The starting design is an antibody Fv modelled against immunity protein 22 of a Pseudomonas polymorphic toxin system.

Target sequence: MGSKKIVSIWTANTDWEPSTLRDVMSPEYSDDGDFLGSEFSKAFSLGFVDDDTVEADKIEPTNSLIDAIDGCSYDLDIASDMKNKNTPLTEAPIDTIVAIYDCSFSDTPKNTKIRNNLFTYQGSFEYQD

Starting design: VH: QVQLQESGPGLVKPSETLSLTCTVSGFSLSRHDSHWVRQAPGKGLEWLGVISSNGNTDYNTPFTSRLTISVDTSKNQFSLKLSSVTAADTAVYYCARSEMVAFLHWGQGTLVTVSS VL: EIVLTQSPDFQSVTPKEKVTITCRASQSVNNYLHWYQQKPDQSPKLLIKHISTLESGIPSRFSGSGSGTDFTLTINSLEAEDAATYYCQQSLDYPYTFGQGTKLEIK

Computed backbone of the complex, before any changes:
């Protein structure tokens, strides 16, 4: 069994094309190379986010977080943790998943609108590296 | 609508490798878990393993050394290879797709007989 | 691994009777317990997911109940077409497992 690590999961129901999601997740940098953030990282006050730790996608609509995270790098591990925590179905369908690895919080992030679409923090989950 | 169809040889000789393909239509494998389940004649259902669209797998304990499940999302196909087969591997083999962690969609099943 | 034990293995029943099939898990499966119907020479068919949620298109005479380790499938007024083998299945933890099955026949 490898070392246990944390991934943080957000979801949304948007009318966006995949390119819109990509733009929202795209970081900006200053002329000097300083990280300025993405719309997403600013909305959730994440500070520096390494692009290699981000997995975001438009998905087939579902109420199941377990179905939504399929295709993430550690999807079976994350699903197992979601099931063991008895993670509930979402109230409304979701069509957007954002996973940020090695990202956790002492206080639950507030759900936040990005381009007038609500993004919901669903929690942080364990996976084995 | 979602459909799954198993294909492959119906007869395999002992010690050889059983190889099956499941072709999926009406749905993309790019975001879904794919499962293999088998049923020996007159017996119950036995889960074999799963592959995620990202290629992560989990196999039932007796099969960990002999079973390989793979996925080709560009062809909407996933496959099963079971090496070193014996008569005990004679069964109907089903592919299945989970939805909300339950097996909502099943193939029609294909009988594979292991015999000299 | 989680072992599911069904009871009974076999039951011969009269139409319109109430039928109860039980499934006991060797440990808690939260709500990841599902029921399937399988008729001869057919694929299994999902009846009930997550203990008690009836799958779309399944007759309302089928119901599921239970919690933790003890689960029940009920057919309130058996019809001849309900003659089949019934399986419980857990999807909490790998390996996924099935009960050994309960065969119902019509008298």
């Amino acid at each position: 069994m490898g070392s246990k690590k944390i991934v943080s999961i957000w979801t949304a129901n948007t009318d966006w094309e995949p390119s819109t999601l990509r733009d929202v997740m795209s970081p900006e940098y200053s002329d000097d190379g300083d990280f300025l953030g993405s719309e997403f990282s600013k909305a959730f006050s994440l500070g520096f986010v390494d692009d290699d730790t981000v997995e975001a996608d438009k998905i087939e609509p579902t109420n199941s977080l377990i179905d939504a995270i399929d295709g993430c790098s550690y999807d079976l591990d994350i699903a197992s943790d979601m099931k063991n925590k008895n993670t509930p179905l979402t109230e409304a369908p979701i069509d957007t998943i954002v996973a940020i690895y090695d990202c956790s919080f002492s206080d639950t992030p507030k759900n936040t609108k990005i381009r007038n679409n609500l993004f919901t923090y669903q929690g942080s989950f364990e996976y084995q590296d | 609508q979602v459909q799954l169809q198993e294909s492959g040889p119906g007869l395999v000789k002992p010690s050889e490798t059983l190889s099956l393909t499941c072709t999926v239509s009406g749905f993309s494998l790019s975001r879904h878990d794919s499962h293999w389940v088998r049923q020996a004649p007159g017996k119950g259902l036995e889960w074999l393993g799963v592959i995620s669209s990202n290629g992560n797998t989990d196999y039932n304990t007796p099969f960990t050394s002999r079973l390989t499940i793979s996925v080709d999302t560009s062809k909407n196909q996933f496959s099963l290879k079971l090496s070193s087969v014996t008569a005990a591997d004679t069964a109907v083999y089903y592919c299945a797709r989970s939805e909300m962690v339950a097996f909502l969609h099943w193939g029609q099943g294909t009988l594979v007989t292991v015999s000299s | 691994e989680i072992v599911l034990t069904q009871s009974p293995d076999f039951q011969s029943v009269t139409p319109k009777e109430k039928v109860t099939i039980t499934c006991r898990a060797s440990q808690s499966v939260n709500n990841y317990l599902h029921w399937y119907q399988q008729k001869p020479d057919q694929s299994p068919k999902l009846l009930i997911k997550h203990i008690s949620t009836l799958e779309s298109g399944i007759p309302s005479r089928f119901s599921g109940s239970g919690s933790g380790t003890d689960f029940t499938l009920t057919i309130n007024s058996l019809e001849a077409e309900d003659a089949a083998t019934y399986y419980c299945q857990q999807s909490l933890d790998y390996p996924y497992t099935f009960g050994q099955g309960t065969k119902l026949e019509i008298k």

All structures and binding outcomes here are computed predictions, with no measurements behind them. Numbering is sequential along each chain. Binder residues are marked VH or VL, and unmarked residues belong to the target.

The first two VH loops lie against an acidic surface that includes Asp57, Glu60, Asp70 and Asp75, while the third meets helical Ile66 and Asp67. The first and third VL loops gather around Lys83.

## Mutant 1

VH F27Y changes a residue that grazes Glu60, and VL Y32K replaces a ring resting against Ile66 and Lys83. Once both are introduced, the Fv is predicted to bind far more weakly. No reliable pose emerges, possibly because lysine removes ring packing and puts positive charge beside Lys83. The starting sequence remains the working design.

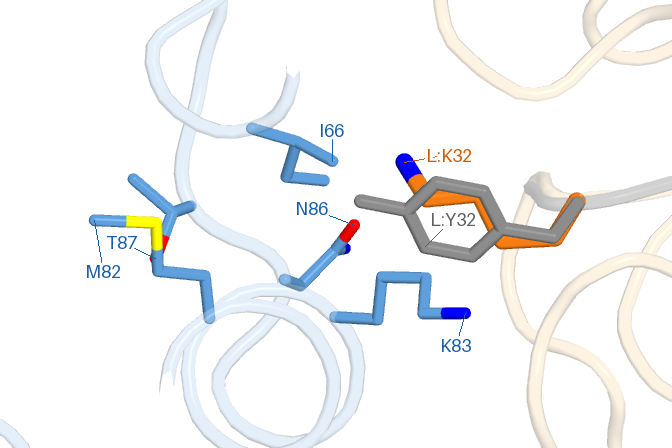
VL Y32K overlaid on the earlier pose, with the old side chain gray, the new one orange and target residues, including Ile66 and Lys83, blue. Only one of the repeated predictions is pictured each time, with dashes for its possible hydrogen bonds; the text goes by what most predictions agree on, which may be fewer bonds.

## Mutant 2

VH S52D replaces a serine that hydrogen-bonds to Asp75 and touches Leu76, while VL Y32I removes the ring beside Ile66 and Lys83. Computed affinity turns out much lower. The complex is poorly defined; repulsion from Asp75 and lost aromatic packing could both contribute.

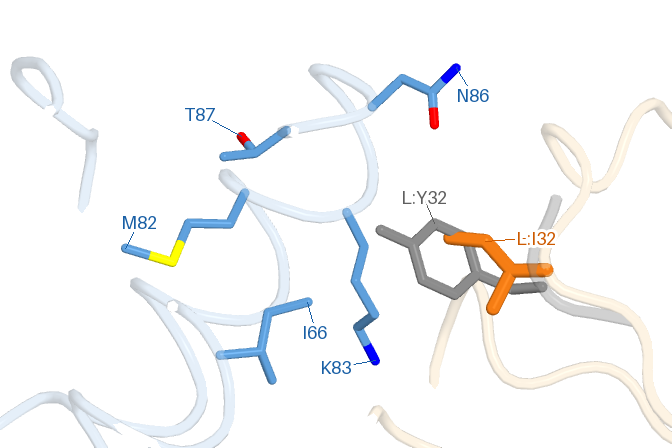
VL Y32I overlaid on the earlier pose, near Ile66 and Lys83.

## Mutant 3

VH N54S shortens a residue contacting Gly71 and the Cys72 backbone, and VH V101T adds a hydroxyl beside Ile66. The pair seems to help predicted binding and enters the working design.

Both residues keep their contacts, and VH Ser54 adds a hydrogen bond to Asp75. Elsewhere, VH Met100 gains packing with Ser64 and VL Asn30 with Asn86, while hydrogen bonds from VH His32 to Glu60 and from the VH Asp33 backbone to Asp70 disappear. The Asp75 bond may explain the gain, but neither mutation is tested alone.

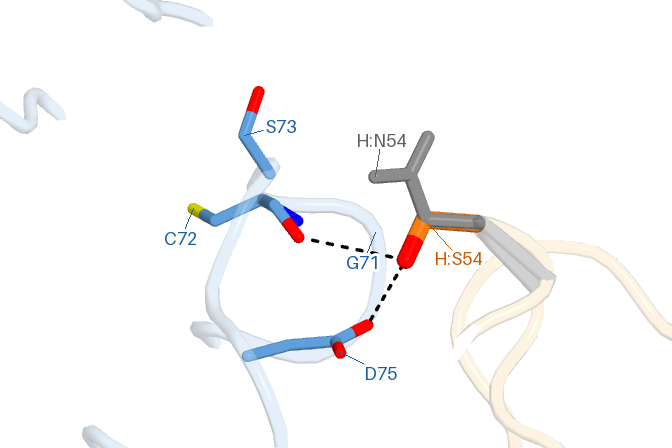
VH N54S with Gly71, Cys72 and Asp75.

## Mutant 4

VH T101H and VL Y32V alter two residues lying against Ile66, the latter also against Lys83. With these in place, the modelled Fv becomes a far weaker binder. Its placement is uncertain, but enlarging one side chain while shrinking the other may spoil the fit around Ile66.

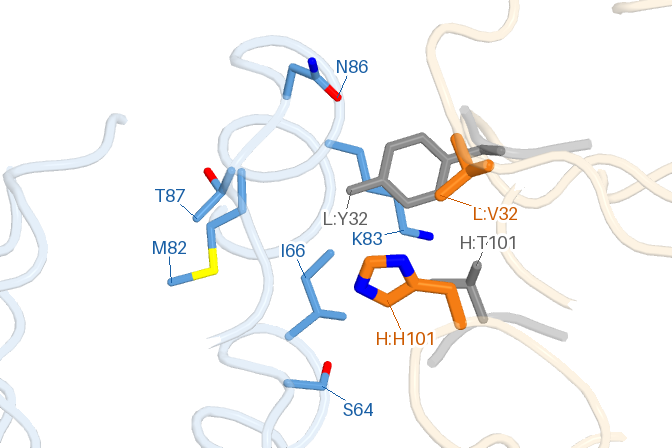
VH T101H and VL Y32V around Ser64, Ile66 and Lys83.

## Mutant 5

VH R31Q replaces an arginine that forms a salt bridge with Asp57, touches Ile59 and hydrogen-bonds to the Ala68 and Asp70 backbones. VL Y94D removes a ring from Leu76. Predicted affinity turns out essentially unchanged, and the working design stands.

VH Gln31 lies against Ile59 and Glu60 and bonds to the Glu60 backbone, which may offset the lost contacts. VL Asp94 finds no lasting partner.

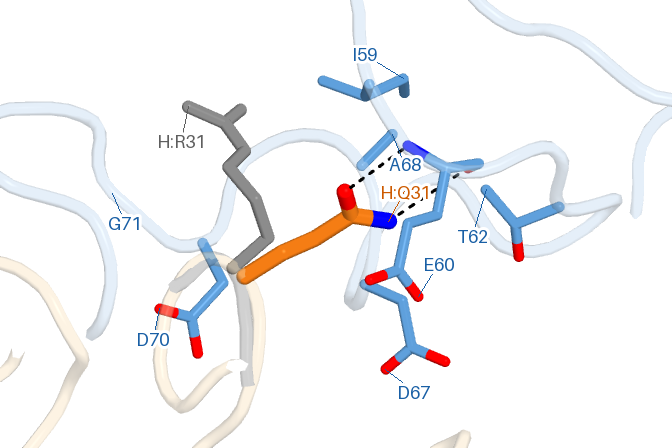
VH R31Q with Ile59, Glu60, Ala68 and Asp70.

## Mutant 6

VH R31Y removes the arginine paired with Asp57, and VL L92Q changes a leucine that holds Lys83 through packing and a backbone hydrogen bond. Together they appear to hurt predicted binding severely.

VH Tyr31 keeps only the Ile59 contact, and VL Gln92 exchanges Lys83 for a bond to Asn84. Nearby hydrogen bonds rearrange, apparently without making up for these losses.

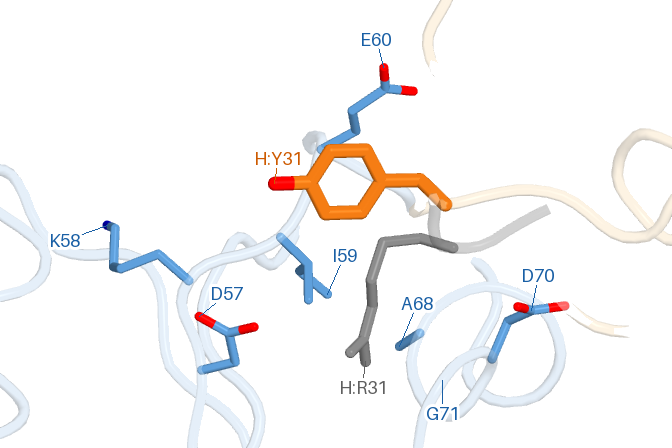
VH R31Y with Asp57, Ile59 and Asp70.

## Mutant 7

VL Y32V and VL Y96W replace tyrosines that respectively pack against and hydrogen-bond to Lys83. Once they are introduced, the Fv is expected to bind far less tightly. No dependable pose results. Valine offers less surface and tryptophan lacks the hydroxyl, so the site around Lys83 is plausibly disrupted.

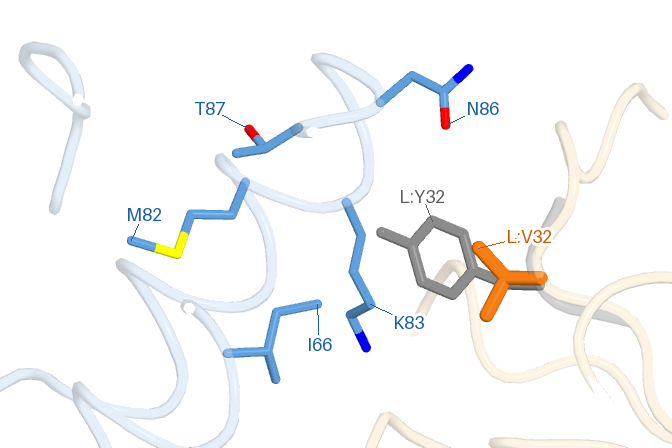
VL Y32V overlaid on the earlier pose, near Ile66 and Lys83.

## Mutant 8

VH S52Q lengthens the residue contacting Asp75 and Leu76, and VL N31L changes one at the edge of Asn86. Modelled affinity comes out much lower. The new contacts cannot be assigned, though glutamine may be too large for the serine's space.

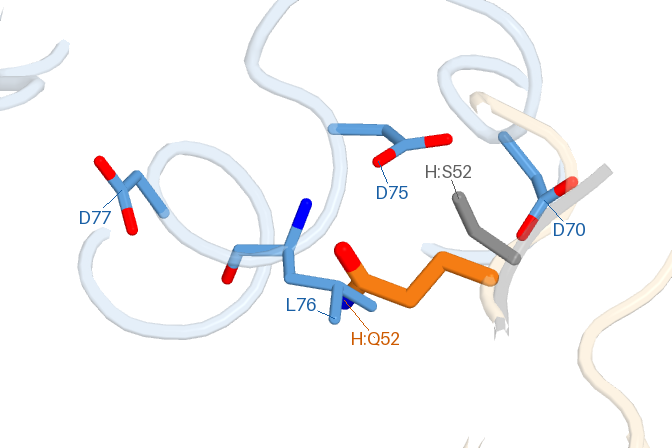
VH S52Q overlaid on the earlier pose, near Asp75 and Leu76.

## Mutant 9

VL L92Y and VL Y94R replace residues contacting Lys83 and Leu76, respectively. The combination seems to harm computed binding greatly.

VL Arg94 still touches Leu76 and adds hydrogen bonds to its backbone and to Ser80. VL Tyr92 remains against Lys83 but loses the backbone bond, and VL Asn30 leaves Asn86. These losses may outweigh the added bonds, although the contacts do not readily explain so large a drop.

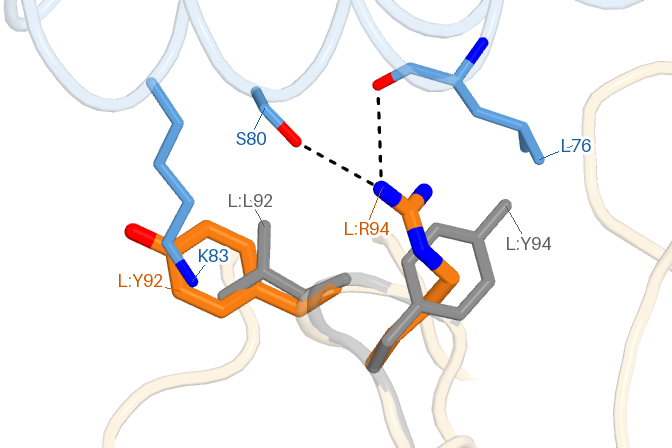
VL L92Y and VL Y94R with Leu76, Ser80 and Lys83, the old binder overlaid on the new pose.

## Mutant 10

VH N56S shortens a residue contacting Asp75, Leu76 and the Ser73 backbone, while VL Y96G removes a side chain bonded to Lys83. With both introduced, the Fv becomes a weaker binder in the prediction.

VH Ser56 retains Asp75 and Leu76 but loses Ser73, VH Ser54 loses its Cys72 bond, and VL Gly96 makes no persistent contact. Sparser hydrogen bonding on both chains is the likely cause.

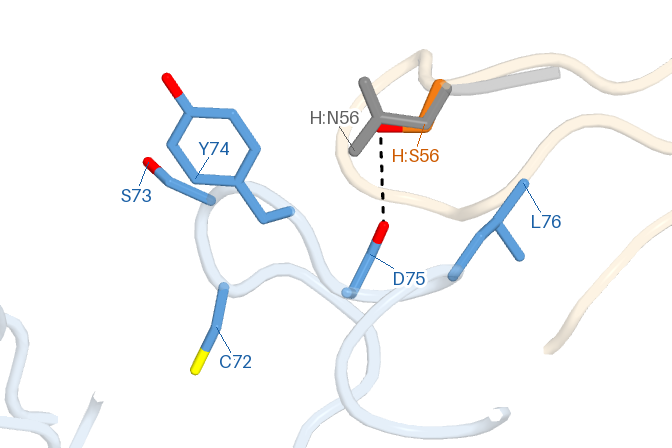
VH N56S with Ser73, Asp75 and Leu76.

## Mutant 11

VH R31A truncates the partner of Asp57, and VH S53I replaces a serine hydrogen-bonded to Asp70 and the Gly71 backbone. Predicted affinity proves far lower.

Both new residues only brush the target. Contacts gained by VH Ser30 with Glu60 and by the VH Asp33 backbone with Asp70 seem insufficient to replace the polar network.

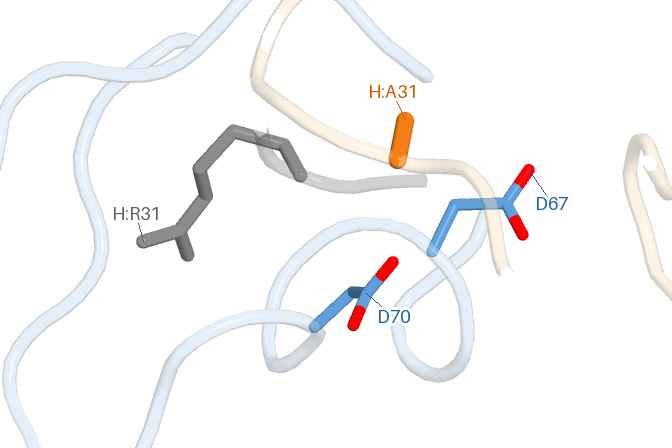
VH R31A with Asp67 and Asp70, the old binder overlaid on the new pose.

## Mutant 12

VH N56Y places a ring at the position contacting Ser73, Asp75 and Leu76, and VH T101Y places another beside Ile66. The pair appears very damaging to modelled binding. The Fv has no well-defined placement, suggesting that at least one site cannot accommodate the bulk.

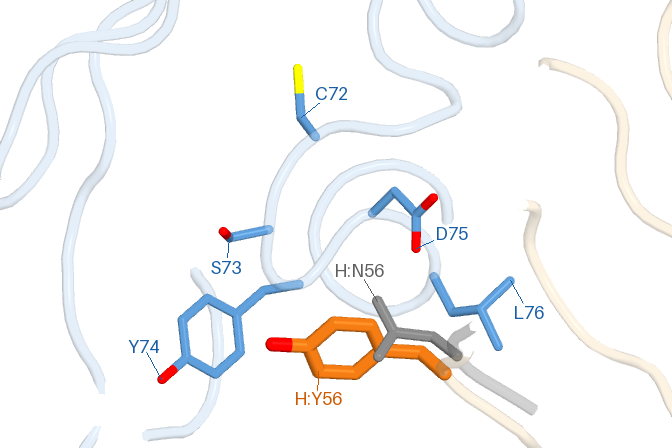
VH N56Y with Ser73, Asp75 and Leu76.

## Mutant 13

VL S91N and VL Y96R change two hydrogen-bond partners of Lys83, the first acting through its backbone. Once these are made, the Fv is predicted to be a much weaker binder. The pose is unresolved, and repulsion between the new arginine and Lys83 is one plausible cause.

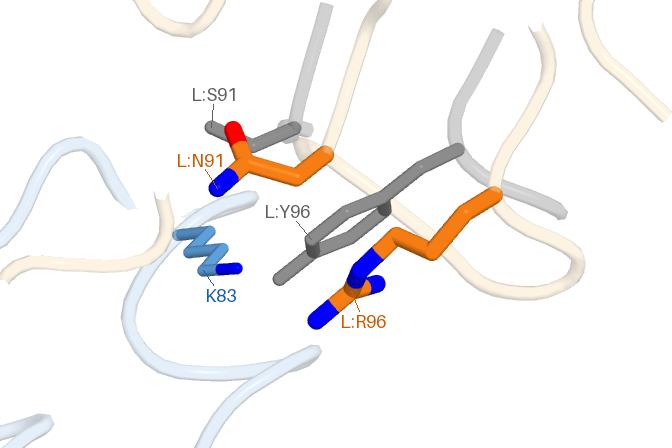
VL S91N and VL Y96R beside Lys83.

## Mutant 14

VH M100D replaces a methionine that touches Ser64 and Leu89 and bonds to Asp67 through its backbone. VL N31T alters a residue that scarcely reaches Asn86. Computed affinity turns out higher, and both mutations join the working design.

VH Asp100 gives up Leu89 but keeps its other contacts and adds a hydrogen bond to Ser64. VL Thr31 bonds to Asn86, while VL Asn30 loses its packing there. Either new bond could account for the improvement.

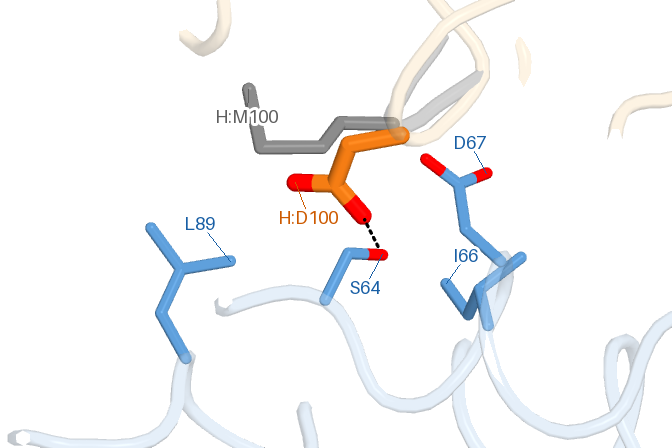
VH M100D with Ser64, Asp67 and Leu89.

## Mutant 15

VH S52D, now alone, replaces the serine contacting Asp75 and Leu76. It seems to hurt predicted binding sharply. No trustworthy pose forms, probably because a larger, negatively charged side chain fits poorly beside Asp75. This mutation may therefore suffice to explain mutant 2.

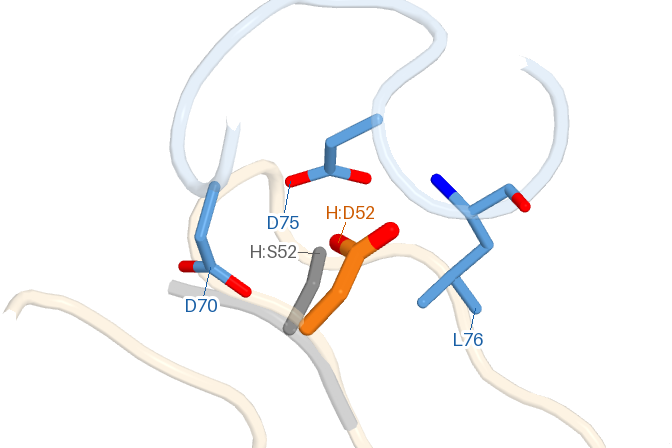
VH S52D overlaid on the earlier pose, near Asp70, Asp75 and Leu76.

## Mutant 16

VH D33A removes a carboxylate lying close to that of Asp70. Once it is introduced, the Fv is predicted to bind more tightly, and the mutation is kept.

The VH Ala33 backbone hydrogen-bonds to Asp70, and VH His32 gains a bond to Glu60 and a backbone bond to Asp70, although VH Arg31 no longer packs against Asp70. Relief of charge repulsion probably lets the loop settle against the target.

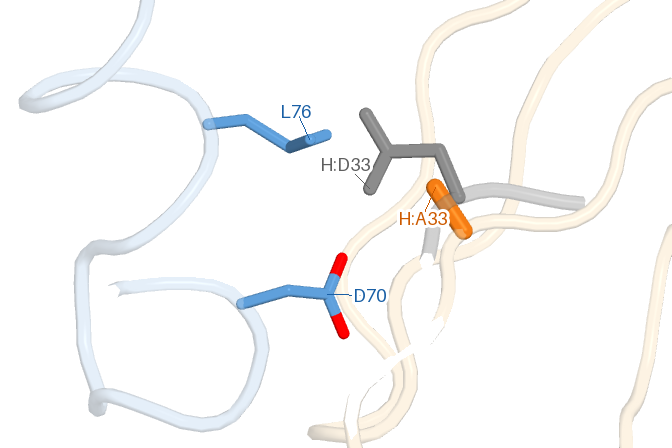
VH D33A with Asp70 and Leu76.

## The final design and the target's preferences

Mutant 16 is the best design overall and is predicted to bind far better than the start. It carries VH D33A, N54S, M100D and V101T, together with VL N31T.

Final design: VH: QVQLQESGPGLVKPSETLSLTCTVSGFSLSRHASHWVRQAPGKGLEWLGVISSSGNTDYNTPFTSRLTISVDTSKNQFSLKLSSVTAADTAVYYCARSEDTAFLHWGQGTLVTVSS VL: EIVLTQSPDFQSVTPKEKVTITCRASQSVNTYLHWYQQKPDQSPKLLIKHISTLESGIPSRFSGSGSGTDFTLTINSLEAEDAATYYCQQSLDYPYTFGQGTKLEIK

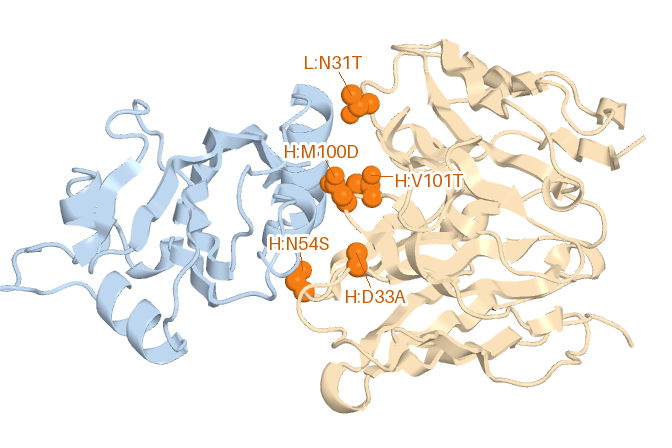
The final complex, with the target pale blue, the binder pale orange and side chains that differ from the start as orange spheres.

Along Asp70 to Leu76, the predictions favor small, uncharged residues: alanine at VH 33, hydrogen-bonding serines at VH 52, 53 and 54, and asparagine at VH 56. The clearest lesson, supported by single mutations at VH 33 and 52, is to keep carboxylates away from Asp70 and Asp75. This preference is local, since aspartate is accommodated at VH 100, where Ser64 offers a hydrogen bond.

VH 31 appears to suit a long polar side chain, either arginine reaching Asp57 or glutamine reaching Glu60. Compact threonines fit at VH 101 against Ile66 and at VL 31 beside Asn86.

Around Lys83, the models favor keeping VL Tyr32 and VL Leu92 for packing, and VL Tyr96 and the backbones of VL 91 and 92 for hydrogen bonding. The ring at VL 94 appears dispensable. Paired mutations also suggest, less conclusively, avoiding positive charge at VL 32 and 96 and added bulk at VH 52, 53, 56 and 101.